Interviewer: The target is a DUF2141 domain-containing protein: MFSGYSQSIKNKHSLNITVTNFKNTKGSLRVCITDQKNNFLKDCLFSQIVSIEDDNVSLSFENLKNGTYAVSVYHDENNNGILETSGLFGFPSEPFGFSKNPSVRFGPPSFKKSAIIVNNDKNITIKLN

The starting nanobody, numbered sequentially along its chain, is: QVQLVESGGGLVQAGGSLRLSCAASGRTSSILYMGWFRQAPGKEREFVAAITWSDGSTYYADSVKGRFTISRDNAKNTVYLQMNSLKPEDTAVYYCAAKLKIPEGASPWDWGVYWGQGTQVTVSS

Folding the sequences together gives this model.
């Protein structure tokens, strides 16, 4: 008899995320993960809102299938669900970050530059900008 | 979505002039501001000038006031930067930027800012 999925190929994985470089512990961290380029920064496959207890926040997404995923985070300092902006062109004034810590010099990065391959359990660190 | 194409960069002697152009295409009806930023090697991108699309109000970084003039042609969806009395310190890649109106309920990541690929300006002494 059989329990073939436990012996052959594990296809459900944990993605463990540590977010660093918080400037304060006010509000919450909003986390979004997507597996599709067309949904990147628009819709989340899964999301979390996590309390900030100290300088680092750890969280996990469980039961992820093999695939390519991008994670975006922002520190919602006043809990209004909005990434605050400032200045004439409205650049973000609240800390934010993406998986793989790509450059954000010209705005949000592409899905490709943020994407990680999940084919086993993964640990990543996202540093807020 | 808006696409921006810069032109007019090049090499010029100190004290000379250049005129940059940036043509916008796509969803241009939503444009609120257009402007210019620049980035010199090893330095952070800095604001240069902007113009409000509706009323033509202009804004300038202190370092360029009196030397640079931003203007617009709304019919062509084009912004211009007239750069006079150029200095070696003006050497940079110049980027056109457009700020568009953000629809209500948009994602927190829709900052509404679009960029050109940049045009090099080099001022030799």
């Amino acid at each position: 008899m059989f329990s073939g999925y436990s012996q052959s190929i594990k296809n459900k994985h944990s993605l463990n995320i540590t977010v660093t470089n918080f400037k304060n512990t006010k509000g919450s961290l909003r986390v979004c993960i997507t597996d599709q380029k067309n949904n990147f920064l628009k819709d989340c496959l899964f999301s979390q809102i996590v309390s900030i207890e100290d300088d680092n926040v750890s969280l996990s997404f469980e039961n992820l299938k093999n695939g390519t995923y991008a994670v975006s985070v922002y520190h919602d300092e006043n809990n209004n669900g909005i990434l605050e902006t400032s200045g004439l062109f409205g650049f973000p004034s609240e800390p934010f970050g993406f998986s793989k810590n790509p450059s954000v010099r010209f705005g949000p990065p592409s899905f490709k530059k943020s994407a990680i391959i999940v084919n086993n359990d993964k640990n990543i660190t996202i540093k807020l900008n | 979505q808006v696409q921006l194409v810069e032109s007019g960069g090049g090499l010029v002697q100190a004290g000379g002039s250049l005129r940059l152009s940036c043509a916008a295409s796509g969803r241009t009806s939503s444009i609120l501001y257009m402007g210019w930023f620049r980035q010199a090697p090893g330095k952070e991108r800095e604001f240069v000038a902007a113009i409000t699309w509706s009323d033509g109000s202009t804004y300038y970084a202190d370092s360029v006031k009196g030397r640079f003039t931003i203007s617009r042609d709304n019919a062509k969806n084009t912004v211009y930067l007239q750069m006079n009395s150029l200095k070696p310190e003006d050497t940079a890649v110049y980027y056109c930027a457009a700020k568009l109106k953000i629809p209500e309920g948009a994602s927190p990541w829709d900052w509404g800012v679009y960029w050109g690929q940049g045009t090099q300006v080099t001022v030799s002494s």

All structures and outcomes here are computed predictions, untested by experiment.

In the binder's CDR3, Lys99 rests against target Phe89 and hydrogen-bonds to its backbone. Does K99E strengthen binding?

Designer: No, predicted binding stays about the same, so the starting design remains the current lead. The mutant can't be placed reliably, leaving it unclear why reversing the charge matters so little.

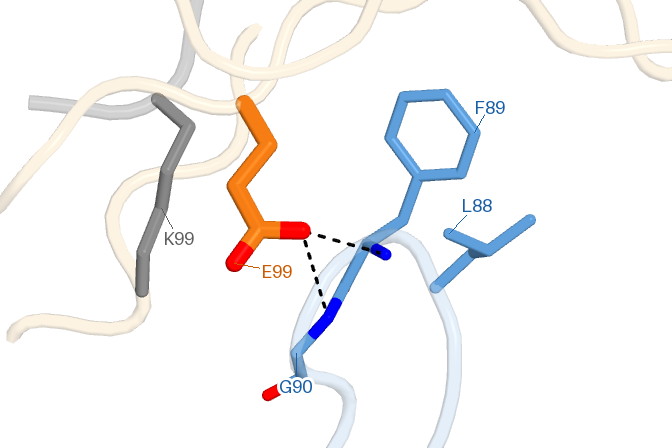
K99E is shown with the old side chain gray, the new one orange, and target Leu88, Phe89 and Gly90 blue. Throughout, dashed lines are the polar contacts of just the one model drawn; the description keeps to bonds found in a majority of the models.

Interviewer: Binder Tyr33, in CDR1, lies against target Leu88 and Phe89. Is Y33F predicted to improve on the current lead?

Designer: No, it is roughly equal, and tyrosine stays. The hydroxyl may be dispensable, though the mutant's pose is uncertain.

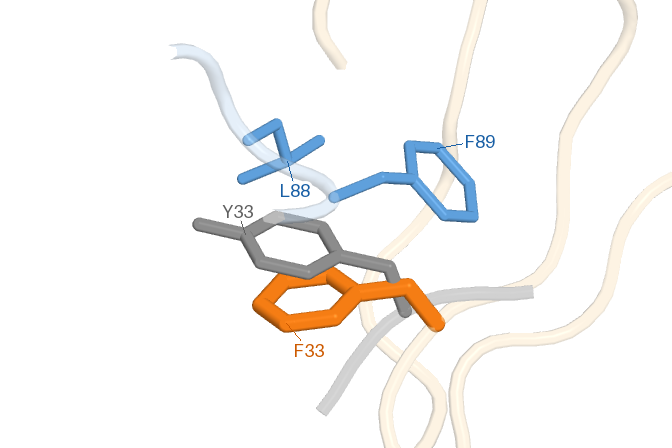
Y33F appears beside target Leu88 and Phe89.

Interviewer: Binder Gly35, also in CDR1, just grazes target Phe89. Tell me plainly whether G35D helps or harms.

Designer: It harms predicted binding. No dependable pose emerges, but burying a charge beside a hydrophobic ring is probably costly.

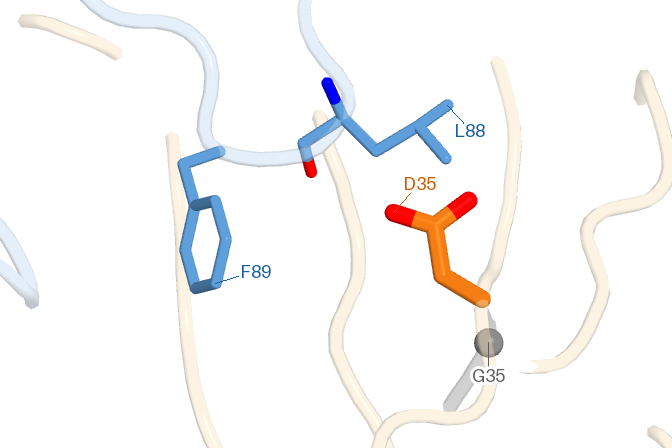
G35D is drawn with target Leu88 and Phe89.

Interviewer: K99V replaces the binder lysine that touches and hydrogen-bonds to target Phe89. Does it strengthen binding?

Designer: No, modelled binding gets weaker, and the new contacts are uncertain. Since glutamate is tolerated, losing the positive charge seems an insufficient explanation. Short, branched valine may fit less well than either flexible side chain.

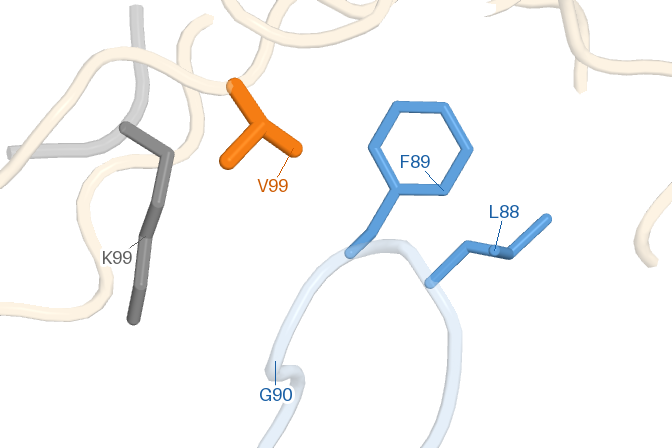
K99V is shown near target Leu88, Phe89 and Gly90.

Interviewer: Binder Ala50, in CDR2, touches target Phe89. Is A50G an improvement?

Designer: No, the prediction is about level, so alanine stays. Glycine only brushes target Leu88, while binder Arg45 gains packing against target Arg105, perhaps offsetting the lost methyl contact.

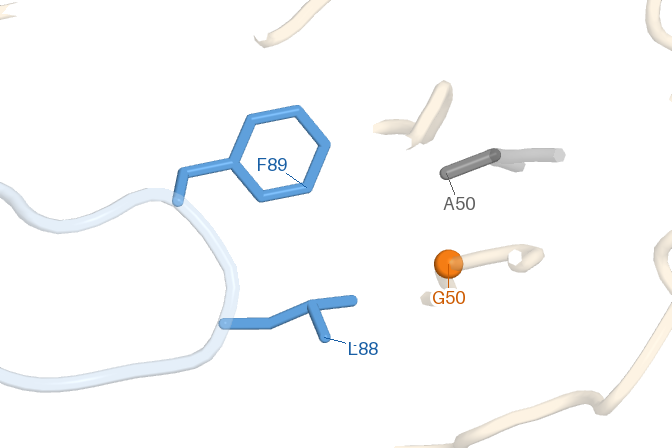
A50G appears with target Leu88 and Phe89.

Interviewer: G35F puts a ring where the binder's glycine skims target Phe89. Does that help or harm?

Designer: It harms computed binding. The mutant has no reliable placement, but the ring may crowd the space that target Phe89 needs.

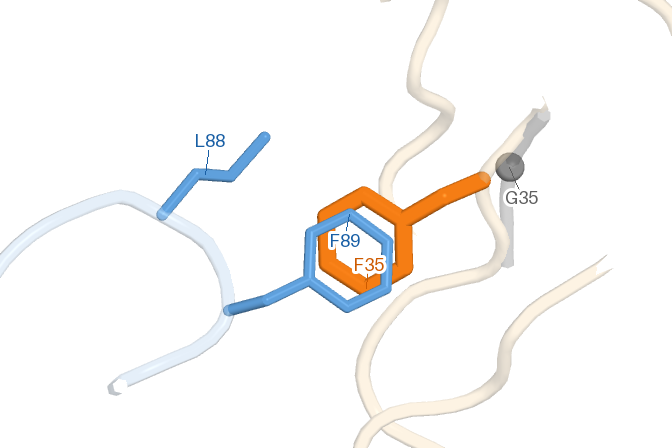
G35F is laid onto the earlier design's pose beside target Leu88 and Phe89.

Interviewer: Does G35Y, at that same glancing contact with target Phe89, strengthen binding?

Designer: No, binding is predicted to weaken. The pose is again doubtful, and adding a hydroxyl presumably does nothing to relieve the crowding.

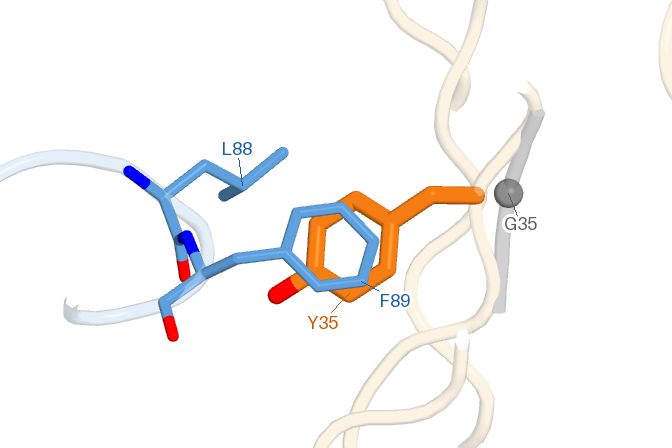
G35Y is overlaid on the earlier design's pose with target Leu88 and Phe89.

Interviewer: Binder Val113, in CDR3, sits against target Phe89 and Phe91. Is V113I predicted to be an improvement?

Designer: Yes, an improvement, and it becomes the current lead. Isoleucine meets the same two rings, and its extra carbon probably fills the space beside them more snugly.

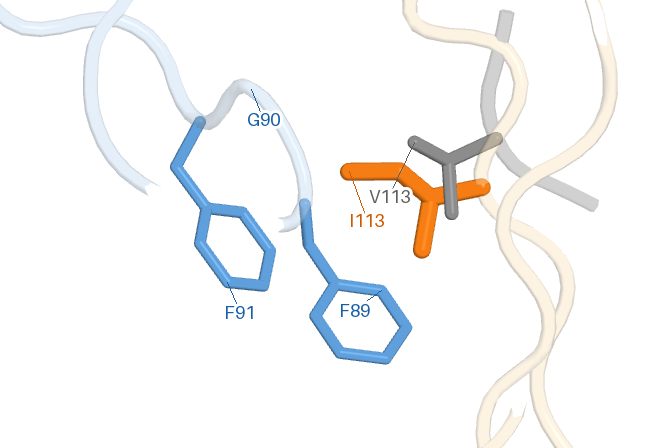
V113I is shown with target Phe89, Gly90 and Phe91.

Interviewer: With V113I carried forward, Y33I replaces the binder tyrosine lying on target Leu88 and Phe89. Does it help or harm?

Designer: It helps predicted binding and joins the current lead. Isoleucine keeps both contacts, and binder Phe47 now reaches target Leu88. A smaller hydrophobic side chain may let this target loop settle closer.

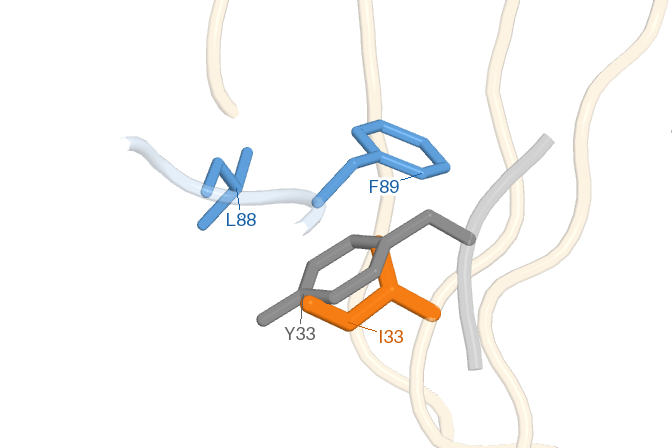
Y33I is drawn beside target Leu88 and Phe89.

Interviewer: Binder Trp109, in CDR3, nestles among target strand residues Ser72, Val73, Tyr74, Phe96 and Phe98 and loop residues Leu41, Leu83 and Pro108. Does W109F strengthen binding?

Designer: No, modelled binding weakens. Phenylalanine keeps most of those contacts but loses target Val73 and Pro108, suggesting that the smaller ring underfills the pocket.

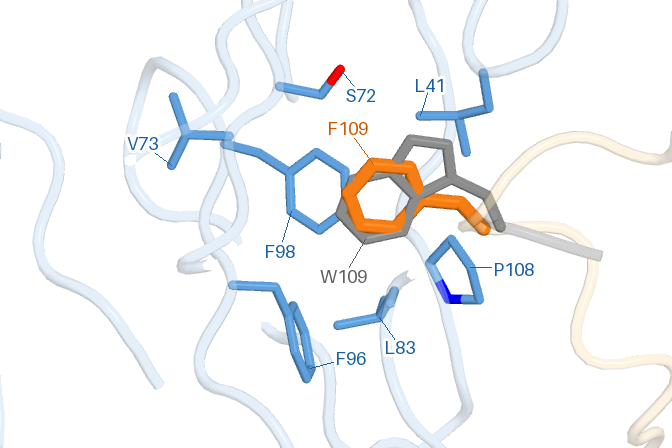
W109F appears among target Leu41, Ser72, Val73, Leu83, Phe96, Phe98 and Pro108.

Interviewer: W109I replaces the same pocket-filling tryptophan. Does it improve on the current lead?

Designer: No, it is a large predicted step backward, with no trustworthy pose. Isoleucine is hydrophobic too, but probably lacks the broad, flat surface needed to span this site.

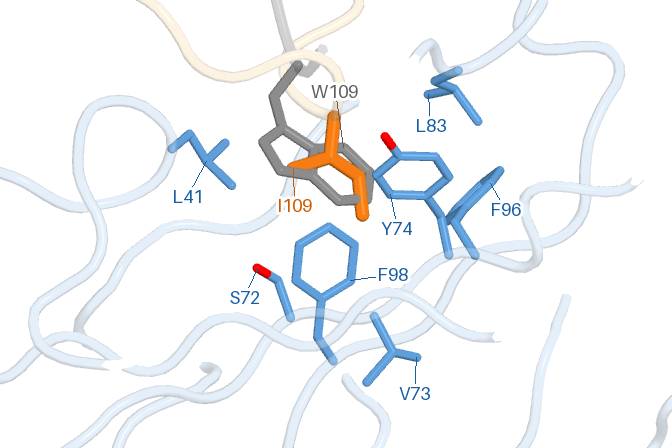
W109I is shown with target residues including Leu41, Tyr74, Leu83, Phe96 and Phe98.

Interviewer: Binder Ile33 contacts target Leu88 and Phe89. Tell me whether I33S helps or harms.

Designer: It harms expected binding. Serine keeps target Leu88 but loses Phe89, and binder Phe47 also loses its contact with target Leu88. A small polar side chain seems to cover this hydrophobic pair poorly.

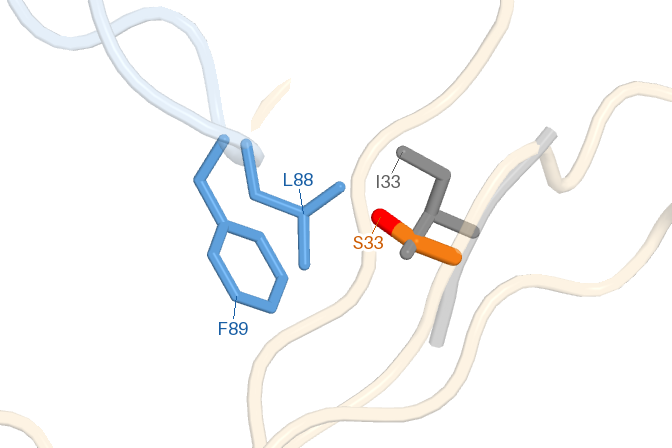
I33S appears next to target Leu88 and Phe89.

Interviewer: Does W109R, replacing the binder tryptophan among the target's leucines and aromatic rings, strengthen binding?

Designer: No, predicted binding gets far weaker. The contacts can't be assigned with confidence, but arginine would bring a charge into a largely nonpolar pocket, a likely penalty.

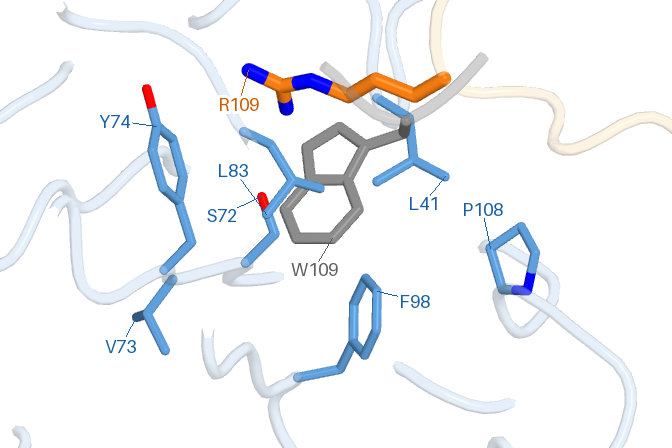
W109R is drawn with target residues including Leu41, Tyr74, Leu83, Phe98 and Pro108.

Interviewer: Binder Gly35 scarcely reaches target Phe89. Is G35S an improvement?

Designer: No, the prediction is a major step backward, and the pose is unresolved. Even serine may be too big here, or the backbone may need a shape that favors glycine.

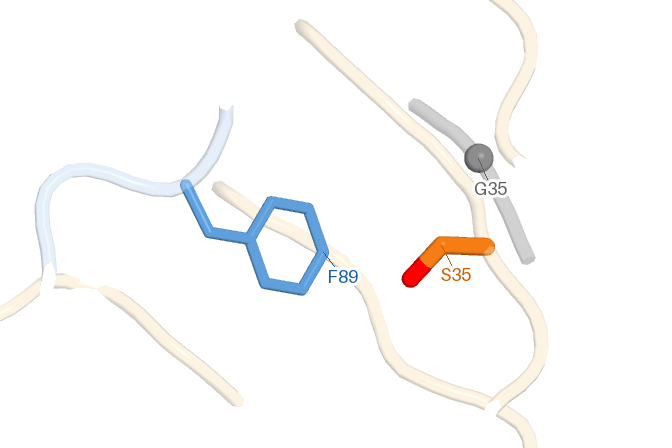
G35S is shown beside target Phe89.

Interviewer: Binder Trp111, in CDR3, presses against target Leu83, Pro92, Phe96, Gly107 and Pro108. Does W111L help or harm?

Designer: It greatly harms modelled binding. Leucine retains only target Pro92, and a new contact between binder Ser107 and target Lys42 doesn't compensate. Tryptophan's wide ring system probably bridges target loops that leucine can't reach across.

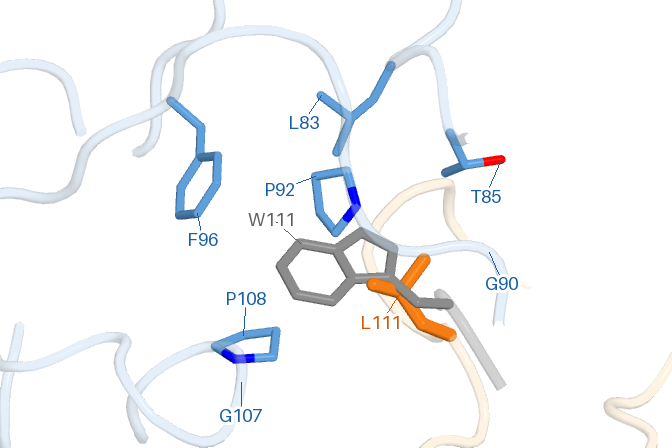
W111L appears among target Leu83, Thr85, Gly90, Pro92, Phe96, Gly107 and Pro108.

Interviewer: G35F again replaces the binder glycine that grazes target Phe89, now alongside Y33I/V113I. Does it strengthen binding here?

Designer: No, computed binding is much weaker than the current lead's. The pose remains uncertain, but those two mutations apparently make no room for a ring.

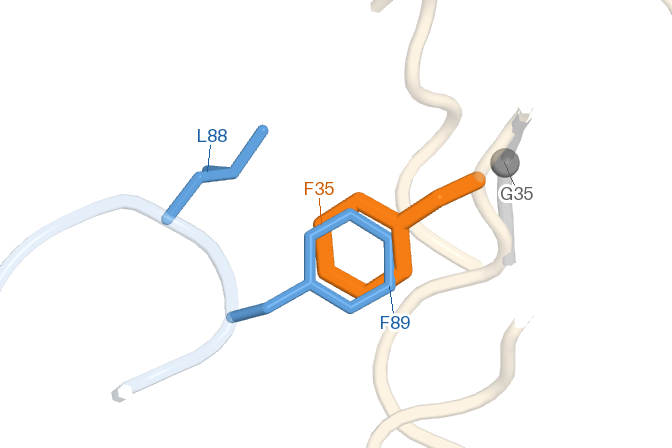
G35F is superimposed on the earlier design's pose near target Leu88 and Phe89.

Interviewer: The binder's own Pro108, in CDR3, leans on target Tyr74. Is P108G predicted to be an improvement?

Designer: No, a step backward. Glycine makes only faint contact with target Leu83 and Thr85, and binder Trp111 loses target Leu83. Less packing surface, and perhaps a looser loop, could explain it.

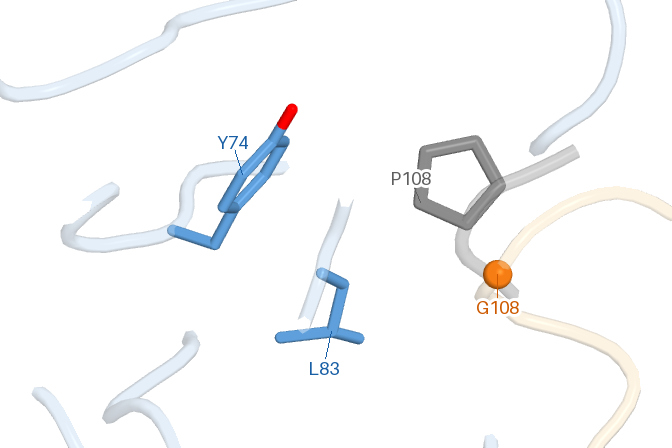
P108G is drawn with target Tyr74 and Leu83.

Interviewer: P108M replaces that same binder proline against target Tyr74. Does it help or harm?

Designer: It helps predicted binding greatly and is kept. Methionine holds target Tyr74 and adds Leu83, although binder Trp109 gives up target Ser72 and Val73. Hydrophobic reach seems to matter more here than proline's rigidity.

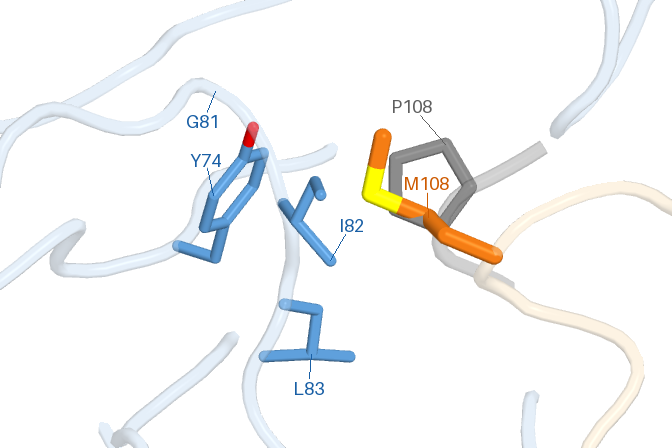
P108M is shown with target Tyr74, Gly81, Ile82 and Leu83.

Interviewer: Which design is best overall?

Designer: Y33I/P108M/V113I, which is predicted to be far better than the start and has a confidently modelled interface: QVQLVESGGGLVQAGGSLRLSCAASGRTSSILIMGWFRQAPGKEREFVAAITWSDGSTYYADSVKGRFTISRDNAKNTVYLQMNSLKPEDTAVYYCAAKLKIPEGASMWDWGIYWGQGTQVTVSS

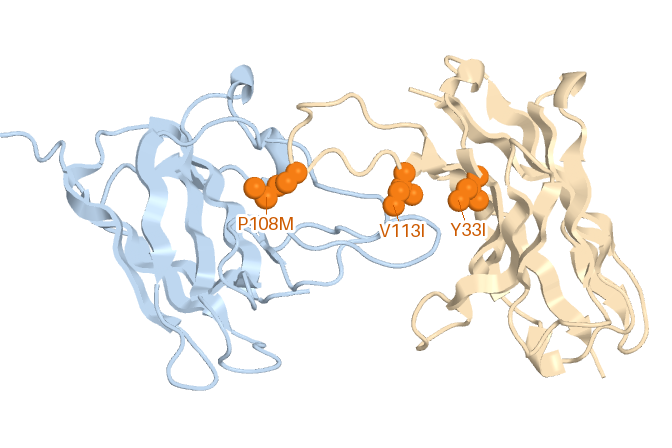
The final complex shows the target in pale blue and the binder in pale orange, with the Y33I/P108M/V113I side chains as orange spheres.

Interviewer: What does this target want from a binder?

Designer: The predictions favor closely fitted hydrophobic side chains on two patches. Around target Tyr74, Leu83 and Phe96, they favor tryptophan at binder positions 109 and 111, with a long, flexible methionine at 108. Against target Leu88, Phe89 and Phe91, they favor isoleucine at binder positions 33 and 113, and glycine at 35, probably to leave room. Binder Phe37, Tyr59 and Trp115 also line that loop, while binder Arg45 and Tyr95 hydrogen-bond to target Arg105, though no mutant tests their importance.

The predictions argue against shrinking either binder tryptophan, or putting a charge at 109, serine at 33, valine at 99 or glycine at 108. At binder position 35, every replacement tried fares worse, whether small, charged or aromatic.